User: A lysine on a helix, met by aromatic rings and a glutamate from a nanobody, marks the site on my target, a bacterial YcfA-like protein.

Target: MPKTPRLTAKEVIKQLKQSGFIEVSQTGSHLKLFNPETKRTAIVPIHQGKMIPIGTLKSIEKQSGISFK

Starting nanobody: QVQLVETGGGLVQTGGSLRLSCKASGRTEDIYAMGWFRQAPGKERDFVAKIYVKPDYATYADSVKGRFTISRDNASNMVYLLMNNLKPEDTAVYYCAAEDFNSTGTWFRDSFDYWGQGTQVTVSS

Folding the sequences together gives this model.
């Protein structure tokens, strides 16, 4: 069974950028990213120093099409 | 860890054209995006153009849209700014900048980690 990693917002955003996402806006504590090639949007909650909850990480994977490591 | 060197600045007449070049060296595999900024005397540094490495995508300041074109040569780690229909208001020191994939400090669009020393562009009447 593959292990779901424990990741901060910073680490998730880095992997999204490496996959071709660009930052487009921020509303409150949520950063919106967009991939111009796939037309996918990802919304990442930014809570400084905190790990992203596993359920939220799975949602971001679904939105983005990225399998986080 | 990344060094940037600008070339191509100079004196040009209104309506003329100029191409700036920026060579990136060092850990260039870490570069996420490259861009150009400019600073006129007594003014703040202003965004001009940005091009991403991974998505083939570029953005421009409104004041230069339709006149300036940013492009990148993947093989040579070069970024270019083709400036057409130049105006006296374009007179500034132009800086090449690069944003790193490892940068963790910002969700600002225009936050860049590395800067060149700048090249002067002067547009005469």
């Amino acid at each position: 069974m593959p292990k779901t990693p424990r990741l901060t917002a910073k680490e998730v955003i880095k992997q999204l950028k490496q996959s071709g996402f660009i930052e487009v806006s921020q509303t409150g504590s949520h950063l919106k990213l967009f991939n111009p090639e796939t037309k996918r949007t990802a919304i990442v909650p930014i809570h400084q120093g905190k790990m992203i909850p596993i359920g939220t990480l799975k949602s971001i994977e679904k939105q983005s099409g990225i399998s986080f490591k | 860890q990344v060094q940037l060197v600008e070339t191509g600045g100079g004196l040009v007449q209104t309506g003329g054209s100029l191409r700036l070049s920026c060579k990136a060296s060092g850990r260039t595999e870490d570069i996420y995006a490259m861009g150009w900024f400019r600073q006129a005397p007594g003014k703040e540094r202003d965004f001009v153009a940005k091009i991403y490495v991974k998505p083939d995508y570029a953005t421009y300041a409104d004041s230069v849209k339709g006149r300036f074109t940013i492009s990148r040569d993947n093989a040579s780690n070069m970024v270019y700014l083709l400036m057409n229909n130049l105006k006296p208001e374009d007179t500034a020191v132009y800086y090449c900048a690069a944003e790193d994939f490892n940068s963790t400090g910002t969700w600002f669009r225009d936050s860049f980690d590395y800067w060149g020393q700048g090249t002067q562009v002067t547009v005469s009447s």

How do they fit together?

Model: Numbering sequentially along each chain, that lysine is the target's Lys17. The binder's Tyr32 (CDR1), Glu99 and Phe101 (CDR3) meet it, while CDR2 lies against target Gly20, Ile22 and Pro36. All structures and binding effects here are computed estimates that only experiments could confirm.

User: Binder Phe101 touches target Lys17 and Gln18, Ser103 has no steady partner, and Thr104 grazes target Lys10. Will the target be bound less tightly after p.Phe101Leu + p.Ser103Thr + p.Thr104Ile?

Model: No, more tightly, by prediction, making this the current lead. Leu101 keeps those contacts, Thr103 makes a backbone hydrogen bond to Lys17, and Ile104 rests on target Lys10 and Ile13. Binder Thr106 and Trp107 gain hydrogen bonds to target Glu23, although Glu99 loses its Lys17 salt bridge. CDR3 probably sits better, but no single mutation can be credited.

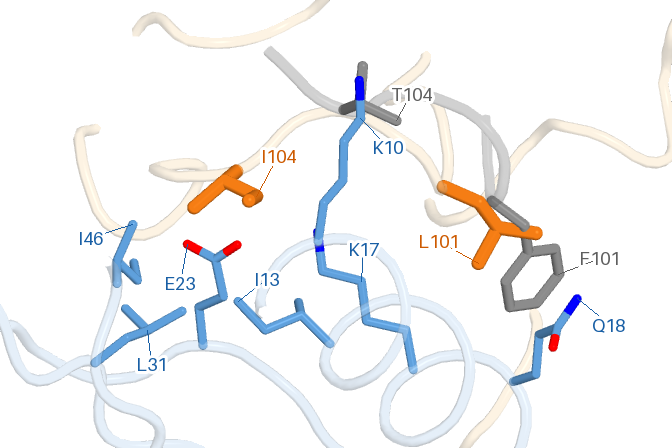
p.Phe101Leu + p.Thr104Ile near target Lys10, Ile13, Lys17 and Gln18, with old side chains gray, new ones orange and target residues blue. The close-ups each come from a single predicted structure, whose polar contacts are dashed; the text follows the consensus of the predictions, so the two can differ.

User: Tyr32 touches target Lys17 and Ile22 and hydrogen-bonds to the target's Phe21 backbone. What does p.Tyr32Ile do to the strength of the complex?

Model: It is predicted to weaken it greatly, and no reliable pose emerges. Isoleucine presumably lacks the ring's reach and breadth.

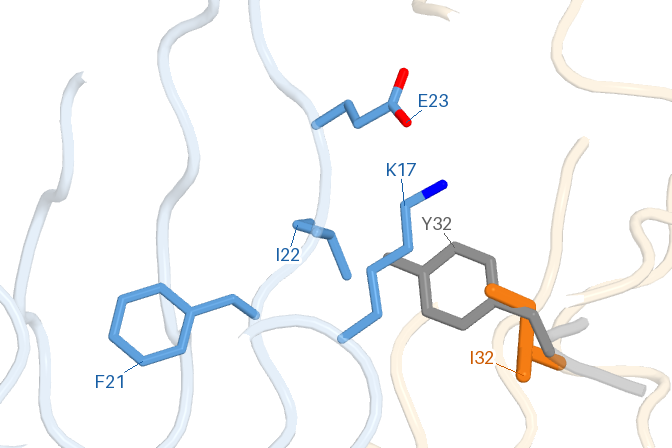
p.Tyr32Ile beside target Lys17, Phe21 and Ile22.

User: Trp107 lies along the target strand from Glu23 to Gln26. Does changing it with Tyr32, as p.Tyr32Asp + p.Trp107Phe, strengthen binding?

Model: No, modelled binding gets weaker. Asp32 forms a salt bridge with Lys17, but Phe107 has no steady contact and Thr106 loses a Glu23 hydrogen bond. The charge pair apparently cannot replace the lost aromatic packing.

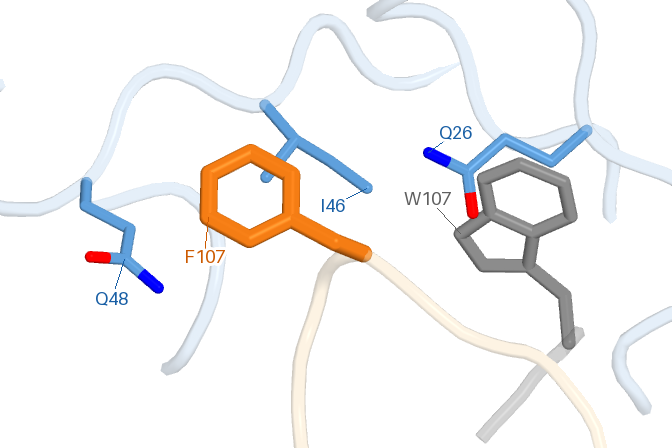
p.Trp107Phe near target Gln26, Ile46 and Gln48, with the old binder overlaid on the new pose.

User: Tyr32 and Leu101 both touch target Lys17. Can I order p.Tyr32Val + p.Leu101His without worrying about losing binding?

Model: No, binding is expected to drop sharply, with no trustworthy pose. Losing the tyrosine may suffice, leaving the histidine's effect unknown.

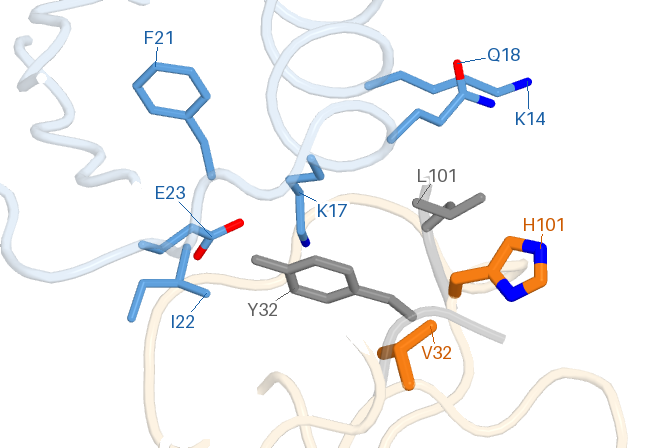
p.Tyr32Val + p.Leu101His around target Lys17, Gln18 and Ile22.

User: In CDR2, Pro55 contacts target Gly20, Ile22, Pro36 and Glu37. Describe how p.Pro55Val binds compared with the current lead.

Model: It binds more tightly in the prediction and becomes the current lead. Val55 keeps all but Ile22, and binder Lys54 now reaches target Gln18. Removing proline's backbone constraint may let CDR2 settle while staying nonpolar.

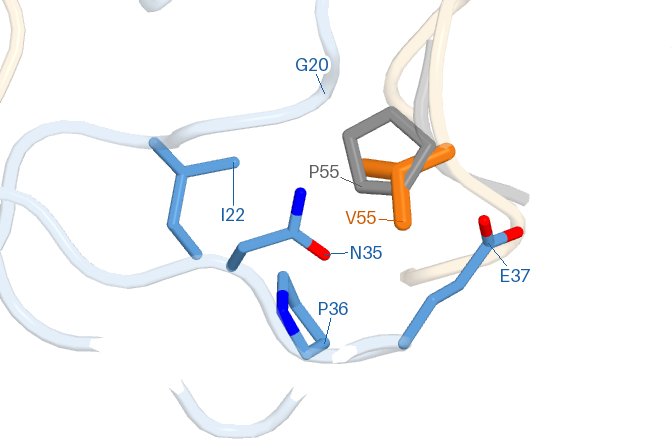
p.Pro55Val among target Gly20, Pro36 and Glu37.

User: Asn102 hydrogen-bonds to target Lys14, and Ile104 touches Lys10 and Ile13. Does p.Asn102Thr + p.Ile104Phe make this a weaker binder?

Model: Yes, weaker, as modelled. Thr102 only packs against Lys14. Phe104 additionally reaches target Ile46, but Thr106 and Trp107 each lose a Glu23 hydrogen bond. The bulkier ring may displace the loop.

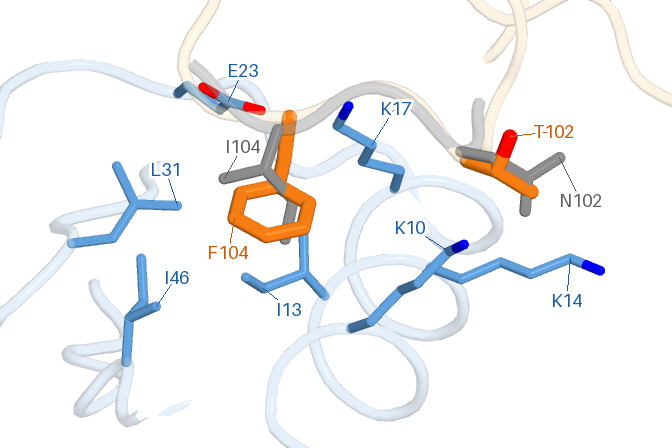
p.Asn102Thr + p.Ile104Phe near target Lys10, Ile13, Lys14 and Ile46.

User: Leu101 and Thr103 meet target Lys17, and Trp107 covers the strand. Will the target be bound less tightly after p.Leu101Arg + p.Thr103Lys + p.Trp107Leu?

Model: Yes, far less tightly, by prediction, and the pose is uncertain. Positive charges facing a lysine-rich helix and the missing indole ring are both plausible causes.

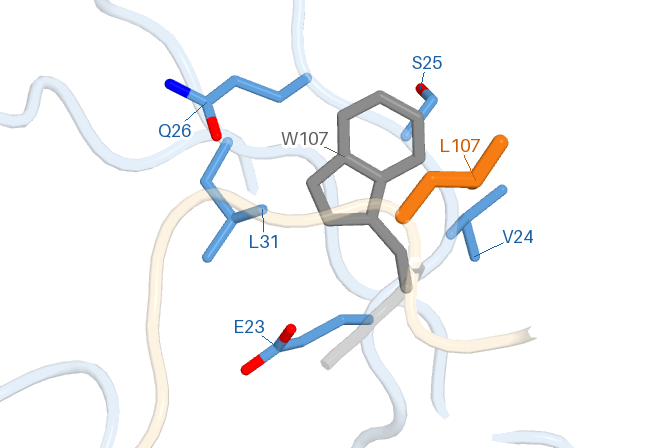
p.Trp107Leu beside target Glu23 to Gln26 and Leu31.

User: Lys54 touches target Gln18, and Tyr57 touches Ile22 and Pro36. What does p.Lys54Arg + p.Tyr57Ile do to the complex?

Model: It strengthens it computationally, and both mutations join the current lead. Arg54 stays on Gln18, and Ile57 keeps only Pro36. Tyr32 packs against Ile22 but loses its Phe21 hydrogen bond, and Asn102 loses its bond to Lys14. These contacts do not readily explain the gain.

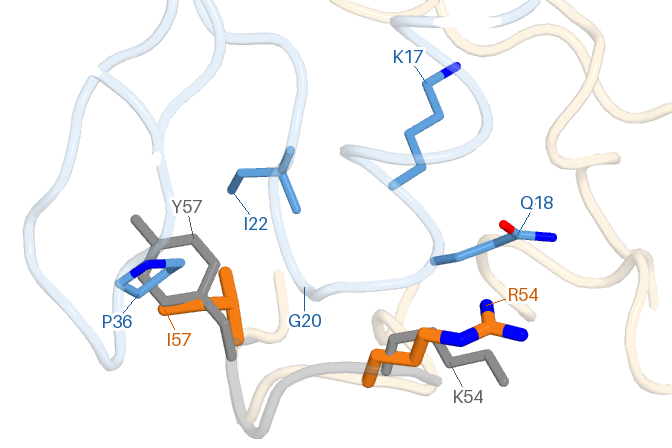
p.Lys54Arg + p.Tyr57Ile near target Gln18, Ile22 and Pro36.

User: Ala58, in CDR2, has no steady target contact. Does p.Ala58Thr strengthen binding?

Model: No, predicted binding stays about the same, so the current lead stands. Thr58 also stays clear of the target, probably explaining why.

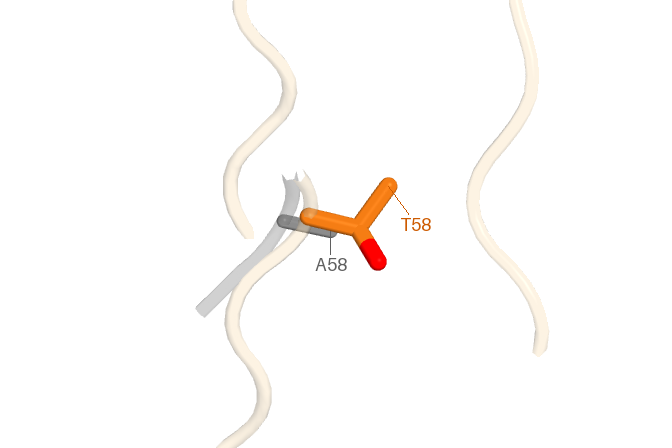
p.Ala58Thr, with no target residue close enough to draw.

User: Neither Glu99 nor Phe112 in CDR3 steadily touches the target now. Can I order p.Glu99Arg + p.Phe112Tyr without risking binding?

Model: No, binding likely drops steeply in the model. Tyr112 gains no contact. Arg99 forms a salt bridge with target Glu23, but Trp107 loses its backbone hydrogen bond there, suggesting competition.

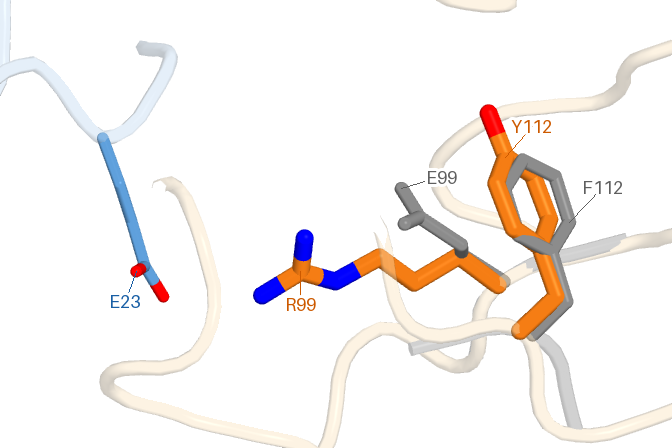
p.Glu99Arg + p.Phe112Tyr with target Glu23.

User: Describe how p.Glu99Arg alone, at that noncontacting position, compares with the current lead.

Model: It is predicted to bind much more weakly, so the arginine suffices. It pairs with Glu23 but approaches the like-charged Lys17, and Thr106 and Trp107 each lose a Glu23 hydrogen bond. It seems to disturb CDR3's hold on the strand.

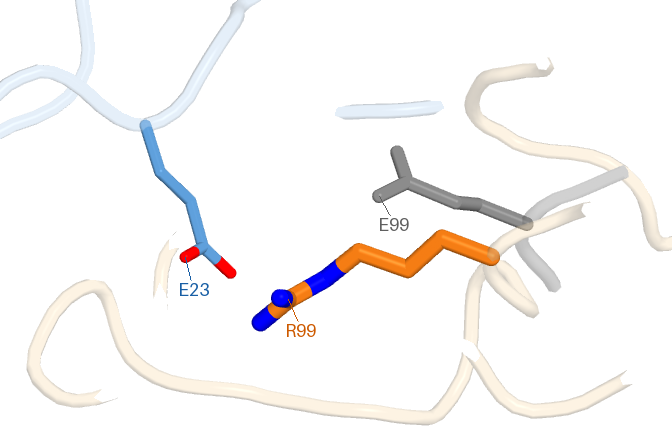
p.Glu99Arg with target Glu23.

User: Asn102 now touches target Lys10 and Lys14, while Trp107 also reaches target Leu31 and hydrogen-bonds to Gln26. Does p.Glu99Arg + p.Asn102Thr + p.Trp107Asp make a weaker binder?

Model: Yes, far weaker, by calculation. Arg99 again sits by Glu23 and Lys17, Thr102 keeps only Lys14, Asp107 has no steady partner, and Thr106 loses its Glu23 bonds. Removing the indole probably compounds the arginine's effect.

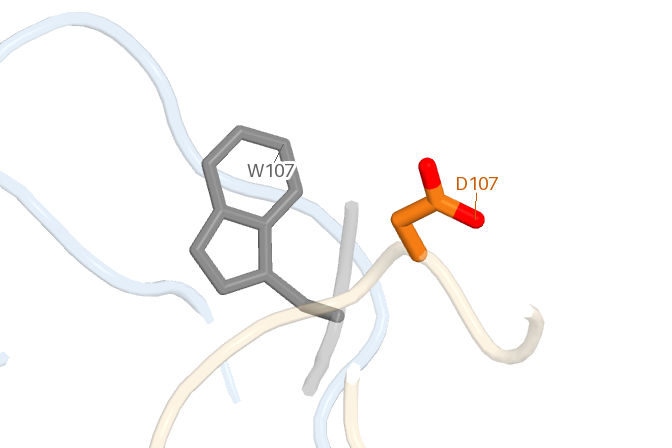
p.Trp107Asp, with the old binder overlaid on the new pose and no target residue near enough to draw.

User: Will the target be bound less tightly after p.Ala58Thr + p.Glu99Arg, both at noncontacting positions?

Model: Yes, much less tightly, as predicted. Neither new residue makes steady contact, yet Thr106 and Trp107 again lose Glu23 hydrogen bonds. That points to a disturbed loop more than direct charge repulsion.

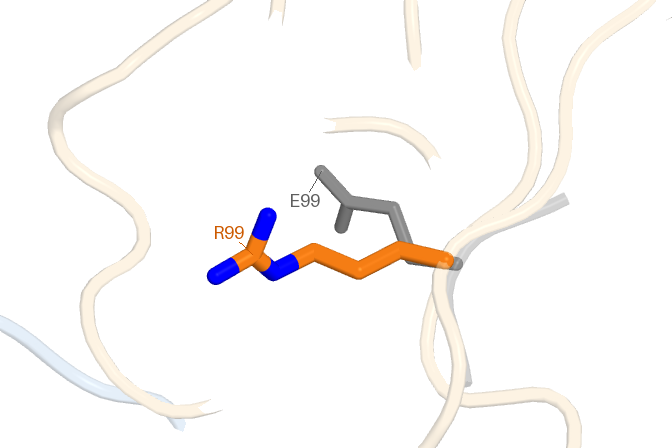
p.Glu99Arg, with no target residue within drawing range.

User: Binder Met34, in CDR1, lacks target contact like Glu99, while Asn102 touches Lys10 and Lys14. What does p.Met34Ile + p.Glu99Arg + p.Asn102Thr do to the complex?

Model: It weakens the modelled complex greatly. Ile34 stays clear and Thr102 keeps both lysines. Arg99 lies by Glu23 and Lys17, and Thr106 loses its Glu23 bonds, so the arginine is again the likely cause.

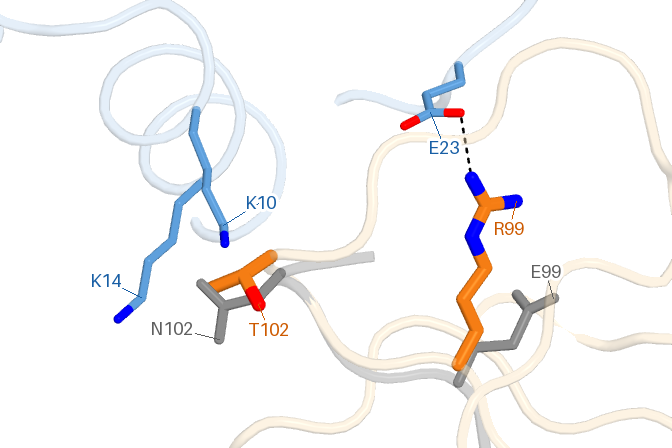
p.Glu99Arg + p.Asn102Thr near target Lys10, Lys14 and Glu23.

User: Val53, in CDR2, has no steady contact. Does changing it along with lysine-facing Asn102, as p.Val53Trp + p.Asn102Thr, strengthen binding?

Model: No, computed binding barely changes, and the current lead stays. Trp53 finds no partner, while Thr102 and now Leu101 touch Lys14. Threonine thus seems tolerable at 102.

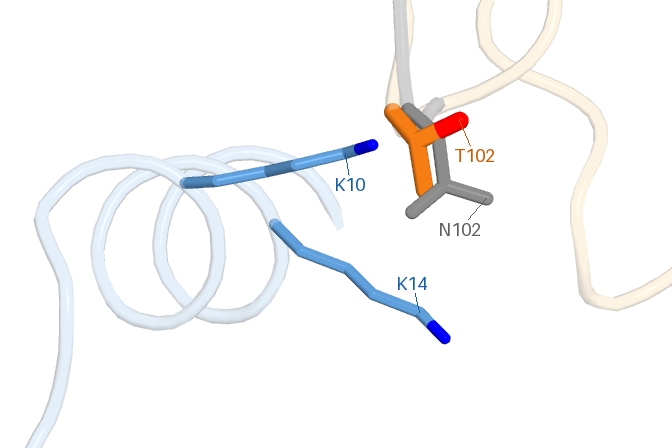
p.Asn102Thr beside target Lys10 and Lys14.

User: Thr106 hydrogen-bonds to target Glu23 through backbone and side chain, next to Trp107 on the strand. Can I order p.Asn102Thr + p.Thr106Leu + p.Trp107Tyr and keep binding?

Model: No, binding is expected to drop. Thr102 keeps both lysines. Leu106 retains the backbone bond and touches target Ser25 and Gln26, but Tyr107 only brushes Gln26, and Ile104 leaves Lys10. Losing both hydroxyl and indole probably loosens the loop.

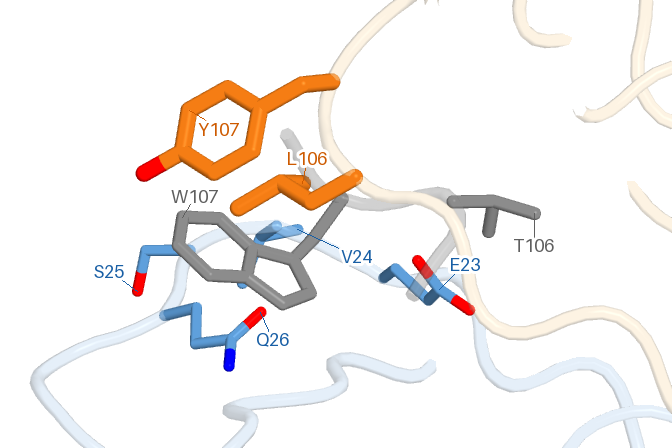
p.Thr106Leu + p.Trp107Tyr along target Glu23 to Gln26, with the old binder overlaid on the new pose.

User: Tyr52, in CDR2, rests on target Ile22. Describe how p.Tyr52Leu compares with the current lead.

Model: It binds far more weakly in the prediction. Leu52 still touches Ile22, and Val55 loses Glu37, which hardly explains so large a drop. The ring may help support the loops.

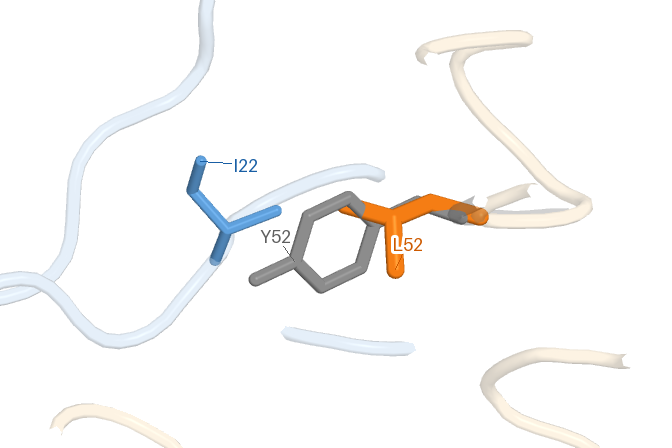
p.Tyr52Leu beside target Ile22.

User: Tyr52, Arg54 and Thr103 meet target Ile22, Gln18 and Lys17, respectively. Does p.Tyr52Leu + p.Arg54Gly + p.Thr103Gln make a weaker binder?

Model: Yes, far weaker by prediction, without a dependable pose. Leu52 alone could account for much of that, so the other mutations cannot be judged.

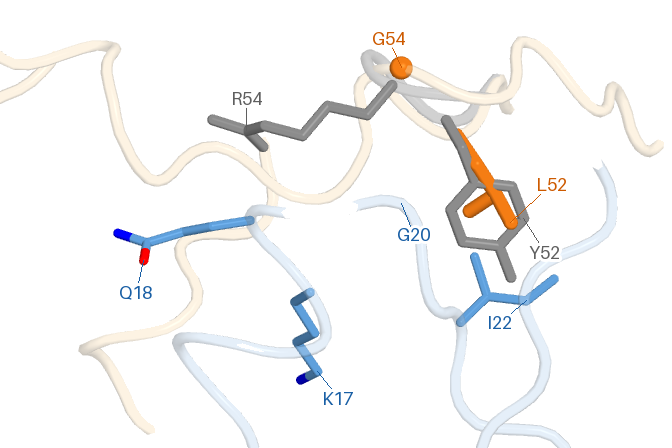
p.Tyr52Leu + p.Arg54Gly near target Gln18 and Ile22, with the variant overlaid on the earlier pose.

User: Which design is best overall, and what does this target want?

Model: The best carries p.Lys54Arg + p.Pro55Val + p.Tyr57Ile + p.Phe101Leu + p.Ser103Thr + p.Thr104Ile from the first, fifth and eighth steps. It is predicted to bind far better than the start, with moderate confidence in its interface.

Final nanobody: QVQLVETGGGLVQTGGSLRLSCKASGRTEDIYAMGWFRQAPGKERDFVAKIYVRVDIATYADSVKGRFTISRDNASNMVYLLMNNLKPEDTAVYYCAAEDLNTIGTWFRDSFDYWGQGTQVTVSS

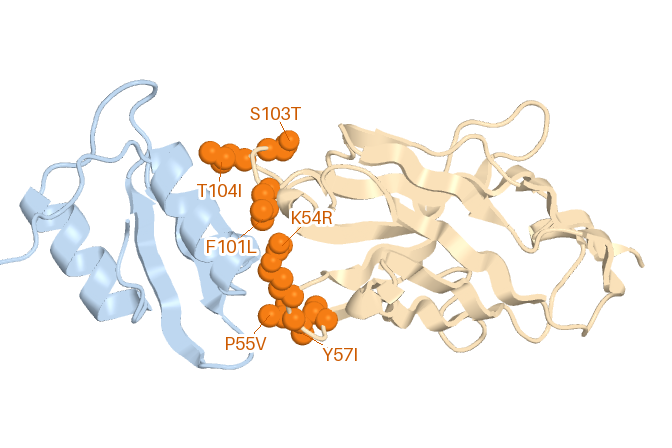
The final complex, target pale blue and binder pale orange, with side chains differing from the start as orange spheres.

The predictions favor tyrosines at binder 32 and 52 against target Ile22. They favor aliphatic side chains at 101 and 104 against the helix, and at 55 and 57 against the Pro36 loop, with Arg54 on Gln18, though only Val55 is tested alone. They also favor CDR3 backbone hydrogen bonds to Lys17 and Glu23, with Thr106's hydroxyl on Glu23 and Trp107's broad ring along the strand. Positions 53, 58 and 102 appear more forgiving.

They argue against arginine at 99, against smaller nonaromatic residues at 32 or 52 and, less directly, against replacing Trp107 or enlarging Ile104. A new salt bridge appears to be a poor trade for CDR3's hydrogen bonds to Glu23.